Student: The site on this DUF47 domain-containing protein from Eubacteriales mixes greasy leucine patches with a strongly acidic stretch. How can a helical minibinder satisfy both?

The target is MKIKKDADYFELLSKMIACTHEAARKLHELVVVYDQVPERCGKIHDIEHACDDLLHILLKKLNAAFITPIDREDLLAIAKGIDDITDAIEDAANAFDMLCVDTIRPGAVEMAELILQAMEALVKAVGEFNQFKNSQKLSTYIVEVNSIEAKGDTLHRHLVKDLFHRGDPLTILQWKEIFDIMEQVLDAGEEVADLLEAMAMKNR

The starting binder is MRRRRSRDRRQERRDEALERVLLILLIIAMEQGDEKLVRMILRQLYLNKYRMQKRERKRRRWREFEEEFRDRRRRRK

Modelled complex:
């Protein structure tokens, strides 16, 4: 009974991060193929909506629960953090549509690849956290997420610097915003990794 | 809780700062007669507004949960 109820929370977290990963795949497809942009954004919106619904279910279960497998505040923080990543991915996709991007710059593909890699690492980190709460594998996956975010920060700085050196004002305005929003996805991912690390330290 | 509110405040400040910068740039672009730049700035203002509204809807939903959570805890104690 209690073990089954604990698994329900972790199953919901796993479903939420799977939504985030799928949204990242769709964002990558959007920038690589770059056709039917409104339709592609619509699919990412549907994924964000599904993730938000899972968050709502988790919050209702948490509100009704007498006992939880980990601190309520920690469950809330992780769930909110995962939802924030999916929301940020949708923002990035919508920016391409709403800013009427004609041609994808190579930097968008590179950023989308890092975002996808970070979400793949986060899926593994959440899965490991759900099973053990603190393990060597969990630490490895957290380090992986942080490494990818560091690469993203370096790439973002390079891309913005290149925009200022080579771009006309219209290009700079359009693409700085897109790269900034894409970098915010990696920031949101790192925040979840930081939460998992803090919670792992509680269980040492 | 504190961490979530701090992030929200940082994003609100970013949104407000971005809006102010874009409005200044809009005035400059209009004075220069740069129609392409004016259109891009207006698109960015619209994007920024859309993101602000989406975040506010999510904050309202989160606040409603927090109120329900506090009420249920009181009744259990």

Tutor: Its second helix offers nonpolar side chains to the patches and basic ones to the acids. All structures and binding effects here are computed, not measured, and may be mistaken.

Student: What does p.Phe65Leu + p.Arg76Tyr do to the binder?

Tutor: Predicted affinity barely changes. Position 65 keeps the target's Leu59 but trades Leu76 for His56 and Lys60, while Tyr76 loses the arginine's contact with target Phe66. The starting design remains the baseline.

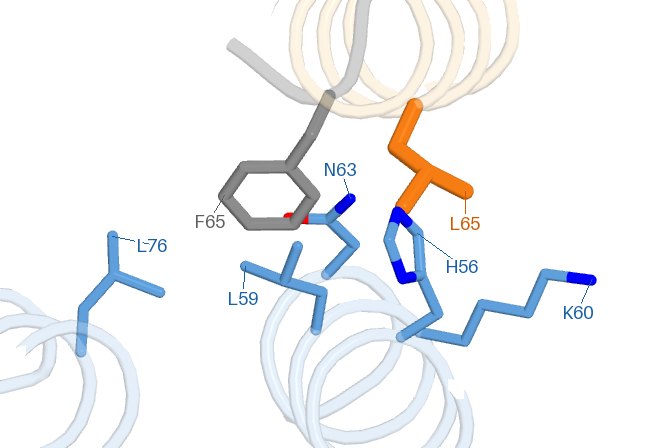
The p.Phe65Leu swap near target His56, Leu59, Lys60 and Leu76, with the old side chain gray, the new one orange and target residues blue. Here and below, any dashes link polar atoms that lie close in one sampled model; the discussion ignores those that don't recur across predictions.

Student: And p.Leu37Ile + p.Lys58Ser?

Tutor: Predicted affinity holds steady. Ile37 only grazes target Leu170, and Ser58 gives up salt bridges to Glu48, Asp52 and Asp83. The binder's Arg4 gains one with target Asp84, which may partly compensate.

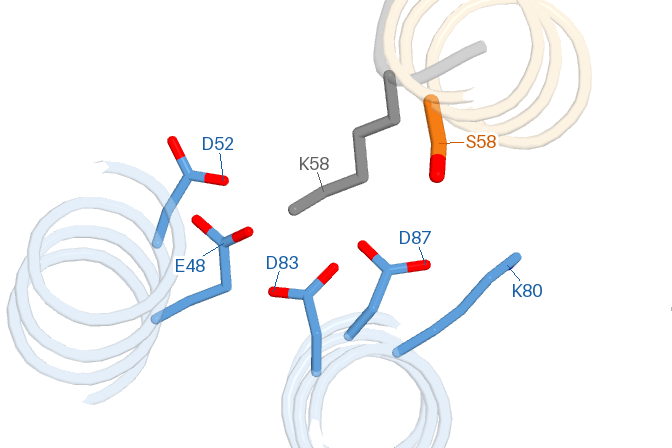
The p.Lys58Ser swap beside target Glu48, Asp52, Asp83 and Asp87.

Student: What about p.Arg4Lys + p.Phe69Ile?

Tutor: Again, predicted affinity is about level. Position 4 goes from no stable contact to merely brushing the target, and Ile69 keeps target Asn63 while letting go of Arg72.

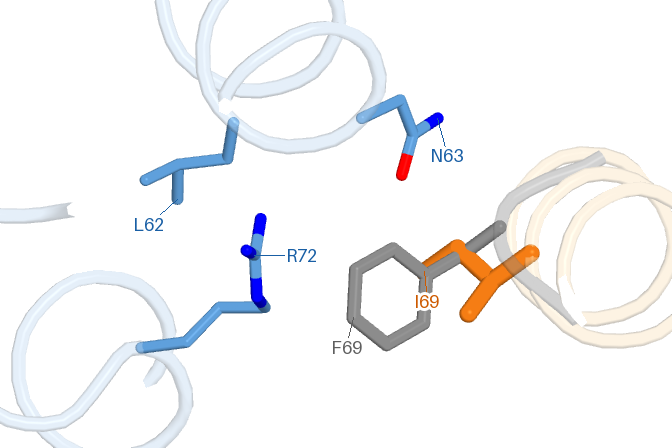
The p.Phe69Ile swap near target Leu62, Asn63 and Arg72.

Student: How does p.Leu47Met + p.Phe65Tyr fare?

Tutor: Predicted affinity increases, and this becomes the baseline. Met47 keeps leucine's contacts with target Ala95, Met98 and Leu99 and also reaches Glu177 and Ile181. Tyr65 adds Asn63 to Leu59 and Leu76. A longer, flexible chain at 47 plausibly fills its patch better, though either swap could be responsible.

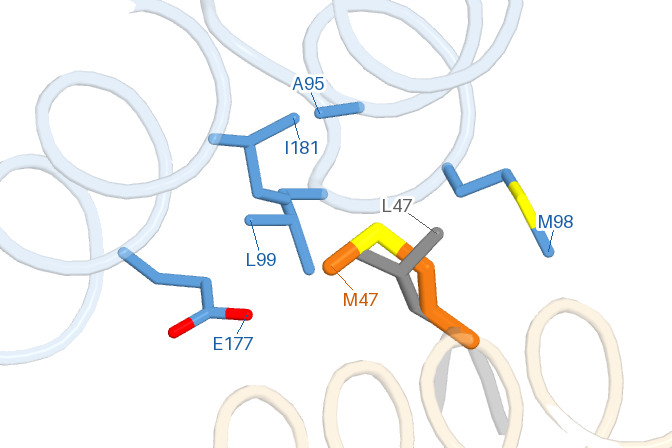
The p.Leu47Met swap among target Ala95, Met98, Leu99, Glu177 and Ile181.

Student: From there, p.Arg3Phe + p.Phe69Leu?

Tutor: There is no real change in predicted affinity. Position 3 exchanges a salt bridge with target Asp194 for packing against Leu195, and Leu69 only skims target Arg72, where the ring had rested.

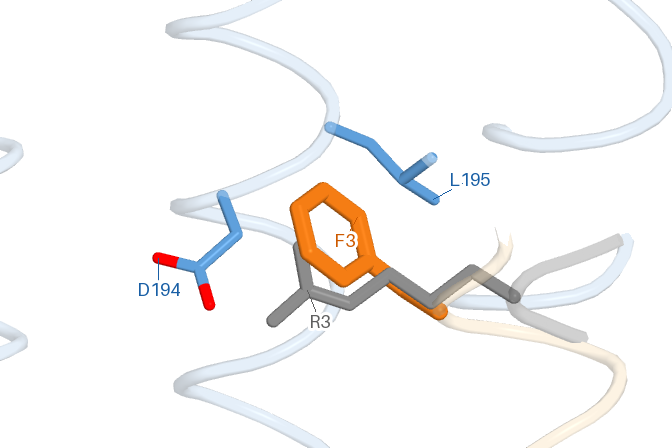
The p.Arg3Phe swap near target Asp194 and Leu195.

Student: What happens with p.Arg4Pro + p.Lys36Met?

Tutor: Predicted affinity stays put. Pro4 drops an attraction to target Asp84 but also a repulsion from Lys80, which may cancel out. Met36 lies against target Leu170, as the lysine did.

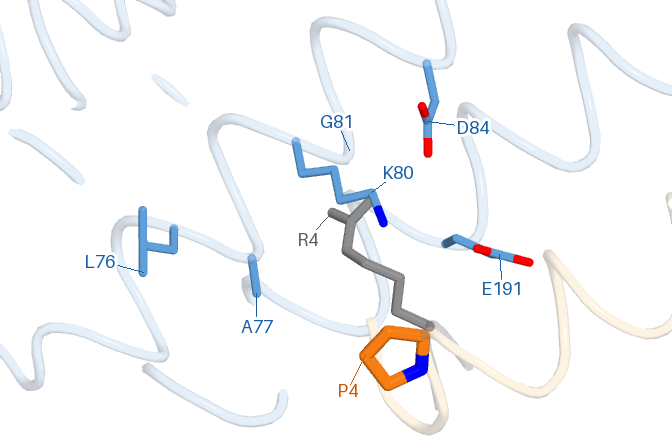
The p.Arg4Pro swap near target Lys80 and Asp84.

Student: And p.Ile41Leu + p.Phe69His?

Tutor: Predicted affinity decreases, so neither swap stays. Leu41 sits more fully against target Leu173, and His69 retains phenylalanine's contact with target Arg72. These contacts don't explain the decline.

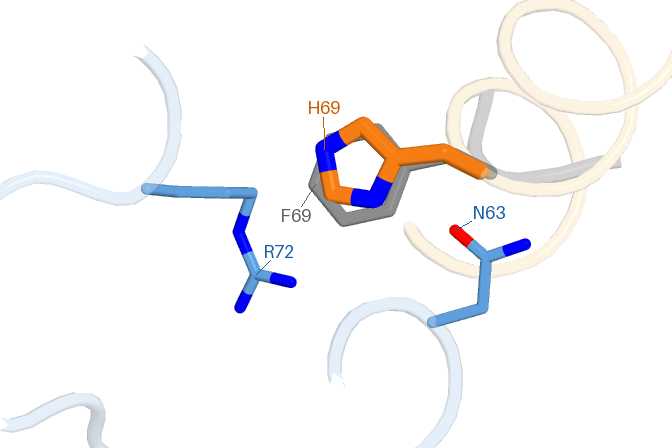
The p.Phe69His swap beside target Asn63 and Arg72.

Student: What comes of p.Met40Asn + p.Arg72Ser?

Tutor: A decrease in predicted affinity. Met40 spans target Leu99, Leu170, Leu173 and Gln174, whereas the short, polar asparagine reaches only Leu170. The binder's Ser72 gains hydrogen bonds to target Asn63, but I suspect they cannot repay the lost nonpolar cover.

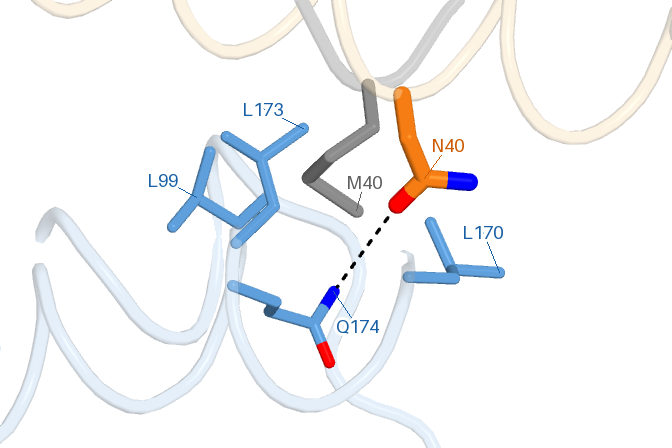
The p.Met40Asn swap among target Leu99, Leu170, Leu173 and Gln174.

Student: How about p.Met40Phe + p.Met47Ser?

Tutor: Predicted affinity decreases here too. Phe40 misses target Leu99, and little Ser47 keeps Met98 and Leu99 but loses Ala95, Glu177 and Ile181. The binder's Gln44 also loses its hydrogen bond to the backbone of target Leu173. Thinner packing is the likely cause, though the swaps can't be separated.

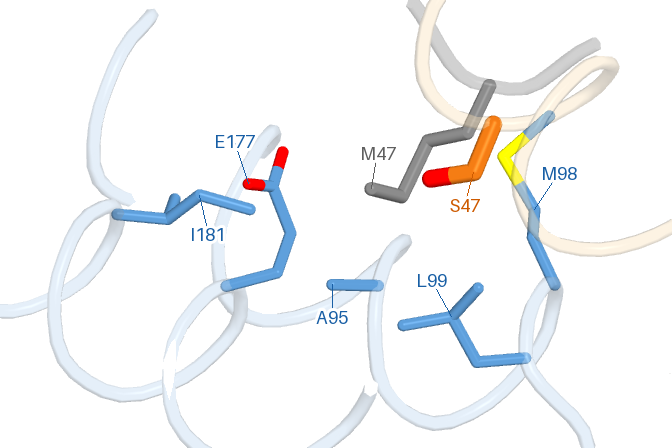
The p.Met47Ser swap among target Ala95, Met98, Leu99, Glu177 and Ile181.

Student: And p.Leu37Tyr + p.Met47His?

Tutor: This design also decreases predicted affinity. Tyr37 keeps target Leu170 and adds a hydrogen bond to Asp168, but His47 loses Ile181, and the binder's Met40 slips off Leu99 and Leu173. A polar ring may fit this greasy patch less well than leucine or methionine.

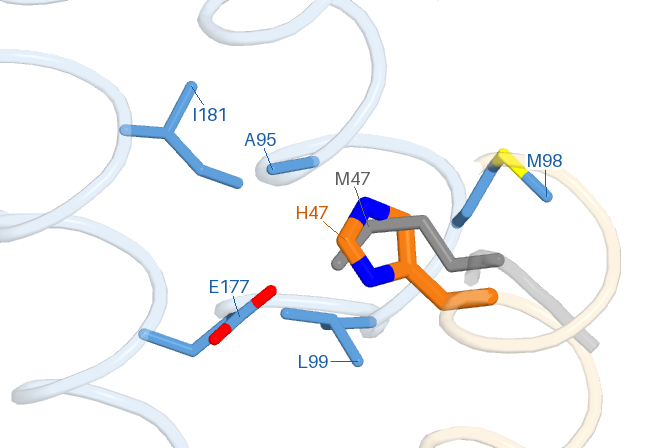
The p.Met47His swap among target Ala95, Met98, Leu99, Glu177 and Ile181.

Student: What does p.Arg7Gln + p.Tyr65Val give?

Tutor: Predicted affinity decreases. In the first helix, Gln7 reduces a salt bridge with target Glu191 to a hydrogen bond and leaves Asp187. Val65 keeps target Leu59 but loses Asn63 and Leu76. Either the missing charge or the reduced packing could matter.

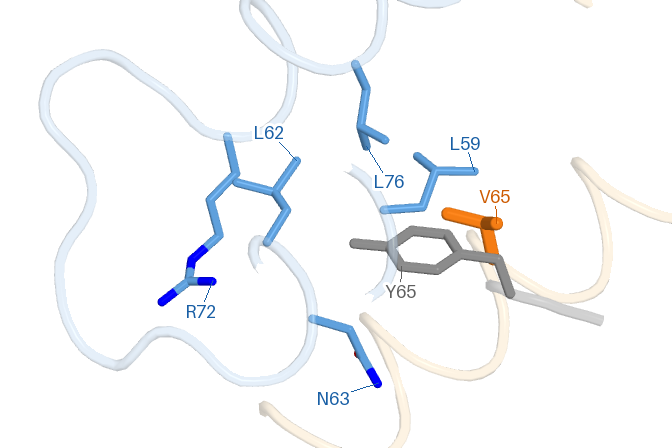
The p.Tyr65Val swap near target Leu59, Asn63 and Leu76.

Student: And p.Met1Phe + p.Arg76Tyr, at the binder's two ends?

Tutor: Predicted affinity is essentially unchanged. Phe1 settles against target Glu73 and Leu76, where methionine only brushed Glu73, and Tyr76 meets Phe66 as arginine does. Extra contact from a loose end apparently adds little.

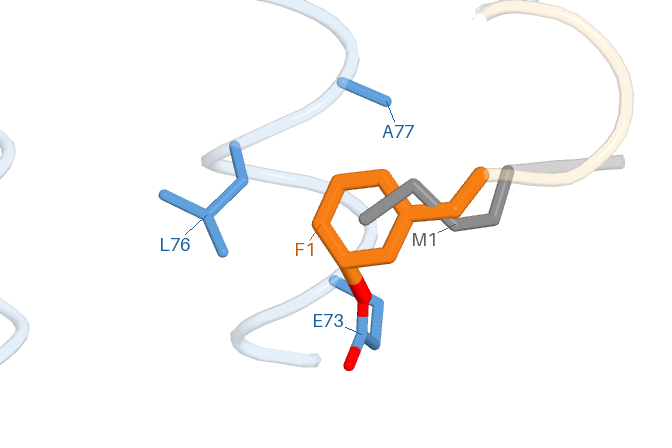
The p.Met1Phe swap near target Glu73, Leu76 and Ala77.

Student: What about p.Arg3Phe + p.Tyr65Thr?

Tutor: Predicted affinity increases, making this the new baseline. Thr65 leaves target Asn63 and Leu76, keeps Leu59, touches Lys60 and hydrogen-bonds to His56. Phe3 gives up target Asp194 and covers the vacated Leu76. The binder's Arg10 and Arg61 gain salt bridges to Glu191 and Asp53, respectively.

Student: Isn't threonine about the size of valine?

Tutor: Yes, but valine has no hydroxyl to offer His56. Their partner swaps differ, though, and Phe3 appeared earlier without a gain, so the benefit may depend on the combination.

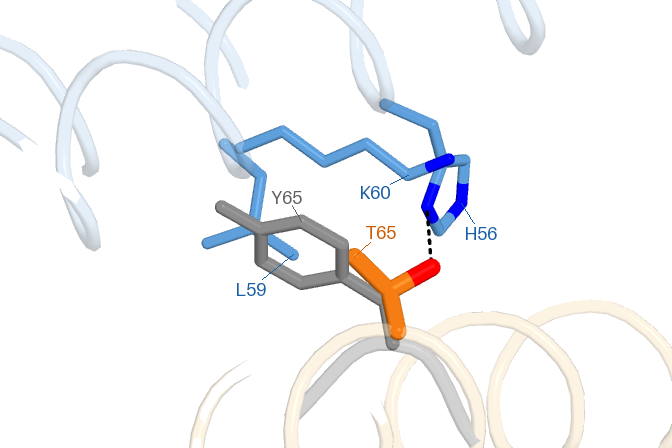
The p.Tyr65Thr swap near target His56, Leu59 and Lys60, with the old binder laid onto the new pose.

Student: On that baseline, p.Trp62Phe + p.Lys77Arg?

Tutor: Predicted affinity hardly moves. The smaller ring at 62 loses target Leu55 but keeps Leu59 and Leu76, which seems to suffice. Neither residue at 77 makes a lasting contact.

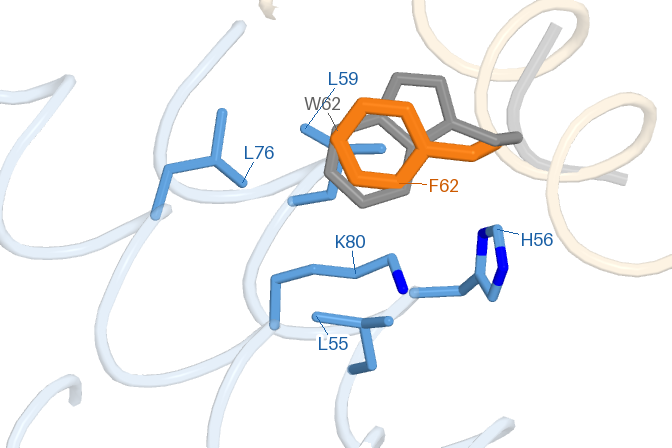
The p.Trp62Phe swap near target Leu55, Leu59 and Leu76.

Student: And p.Arg61His + p.Glu68Gln?

Tutor: Predicted affinity decreases. His61 hydrogen-bonds to target His56 but forfeits arginine's salt bridges to Asp52 and Asp53, and the binder's Thr65 loses its own bond to His56. Position 68 is marginal before and after, so the shorter, mostly neutral histidine is the likelier cause.

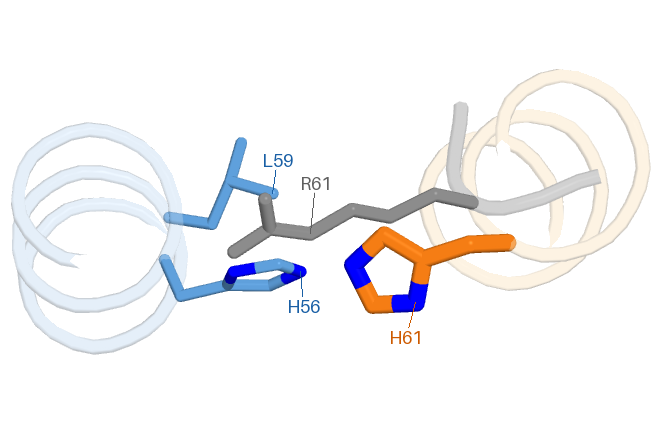
The p.Arg61His swap near target His56 and Leu59, with the old binder laid onto the new pose.

Student: What of p.Arg5Glu + p.Glu68Lys?

Tutor: Predicted affinity stays much the same. Position 5 has no stable contact either way, and 68 loses only a glancing one with target Lys60, which may be why both charge reversals are tolerated.

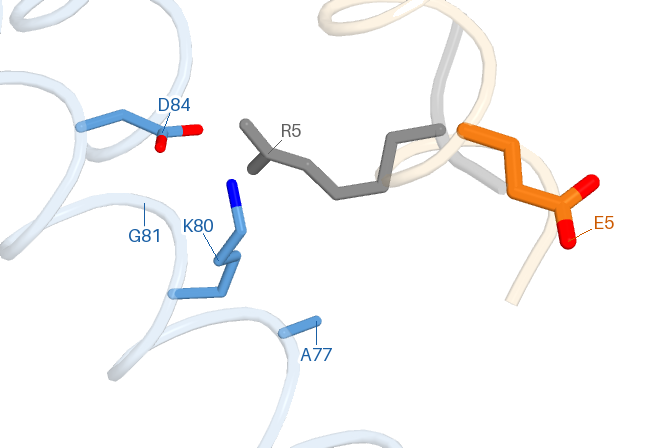
The p.Arg5Glu swap near target Ala77, Lys80 and Asp84.

Student: Which design comes out best overall?

Tutor: The one carrying p.Arg3Phe + p.Leu47Met + p.Phe65Thr relative to the start. Predicted affinity increases over the starting design, and the interface is modelled with confidence.

Its sequence is MRFRRSRDRRQERRDEALERVLLILLIIAMEQGDEKLVRMILRQLYMNKYRMQKRERKRRRWRETEEEFRDRRRRRK

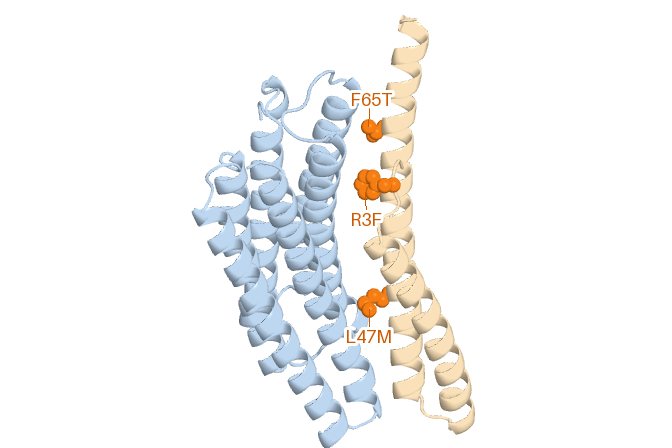
The final complex, with the target pale blue, the binder pale orange and side chains that differ from the start as orange spheres.

Student: So what does this target want from a binder?

Tutor: The predictions favor long, flexible, nonpolar side chains at binder positions 40 and 47, with methionines covering target Met98, Leu99, Leu170, Leu173 and Ile181. Around target Leu59 and Leu76, they favor an aromatic at 62 and, alongside Phe3, a threonine at 65 that bonds to His56.

The acids call for positive charge, most evidently the binder's Arg61 at Asp52 and Asp53, and possibly Arg7 at Glu191. Binder Arg51 and Lys54 also pair with the acids around Asp91, though neither is varied here, while Lys58 appears more dispensable.

Avoid short or polar side chains at 40 and 47, and be wary of removing the charge at 7 or 61. Expect little from swaps at 4, 5, 76 or 77.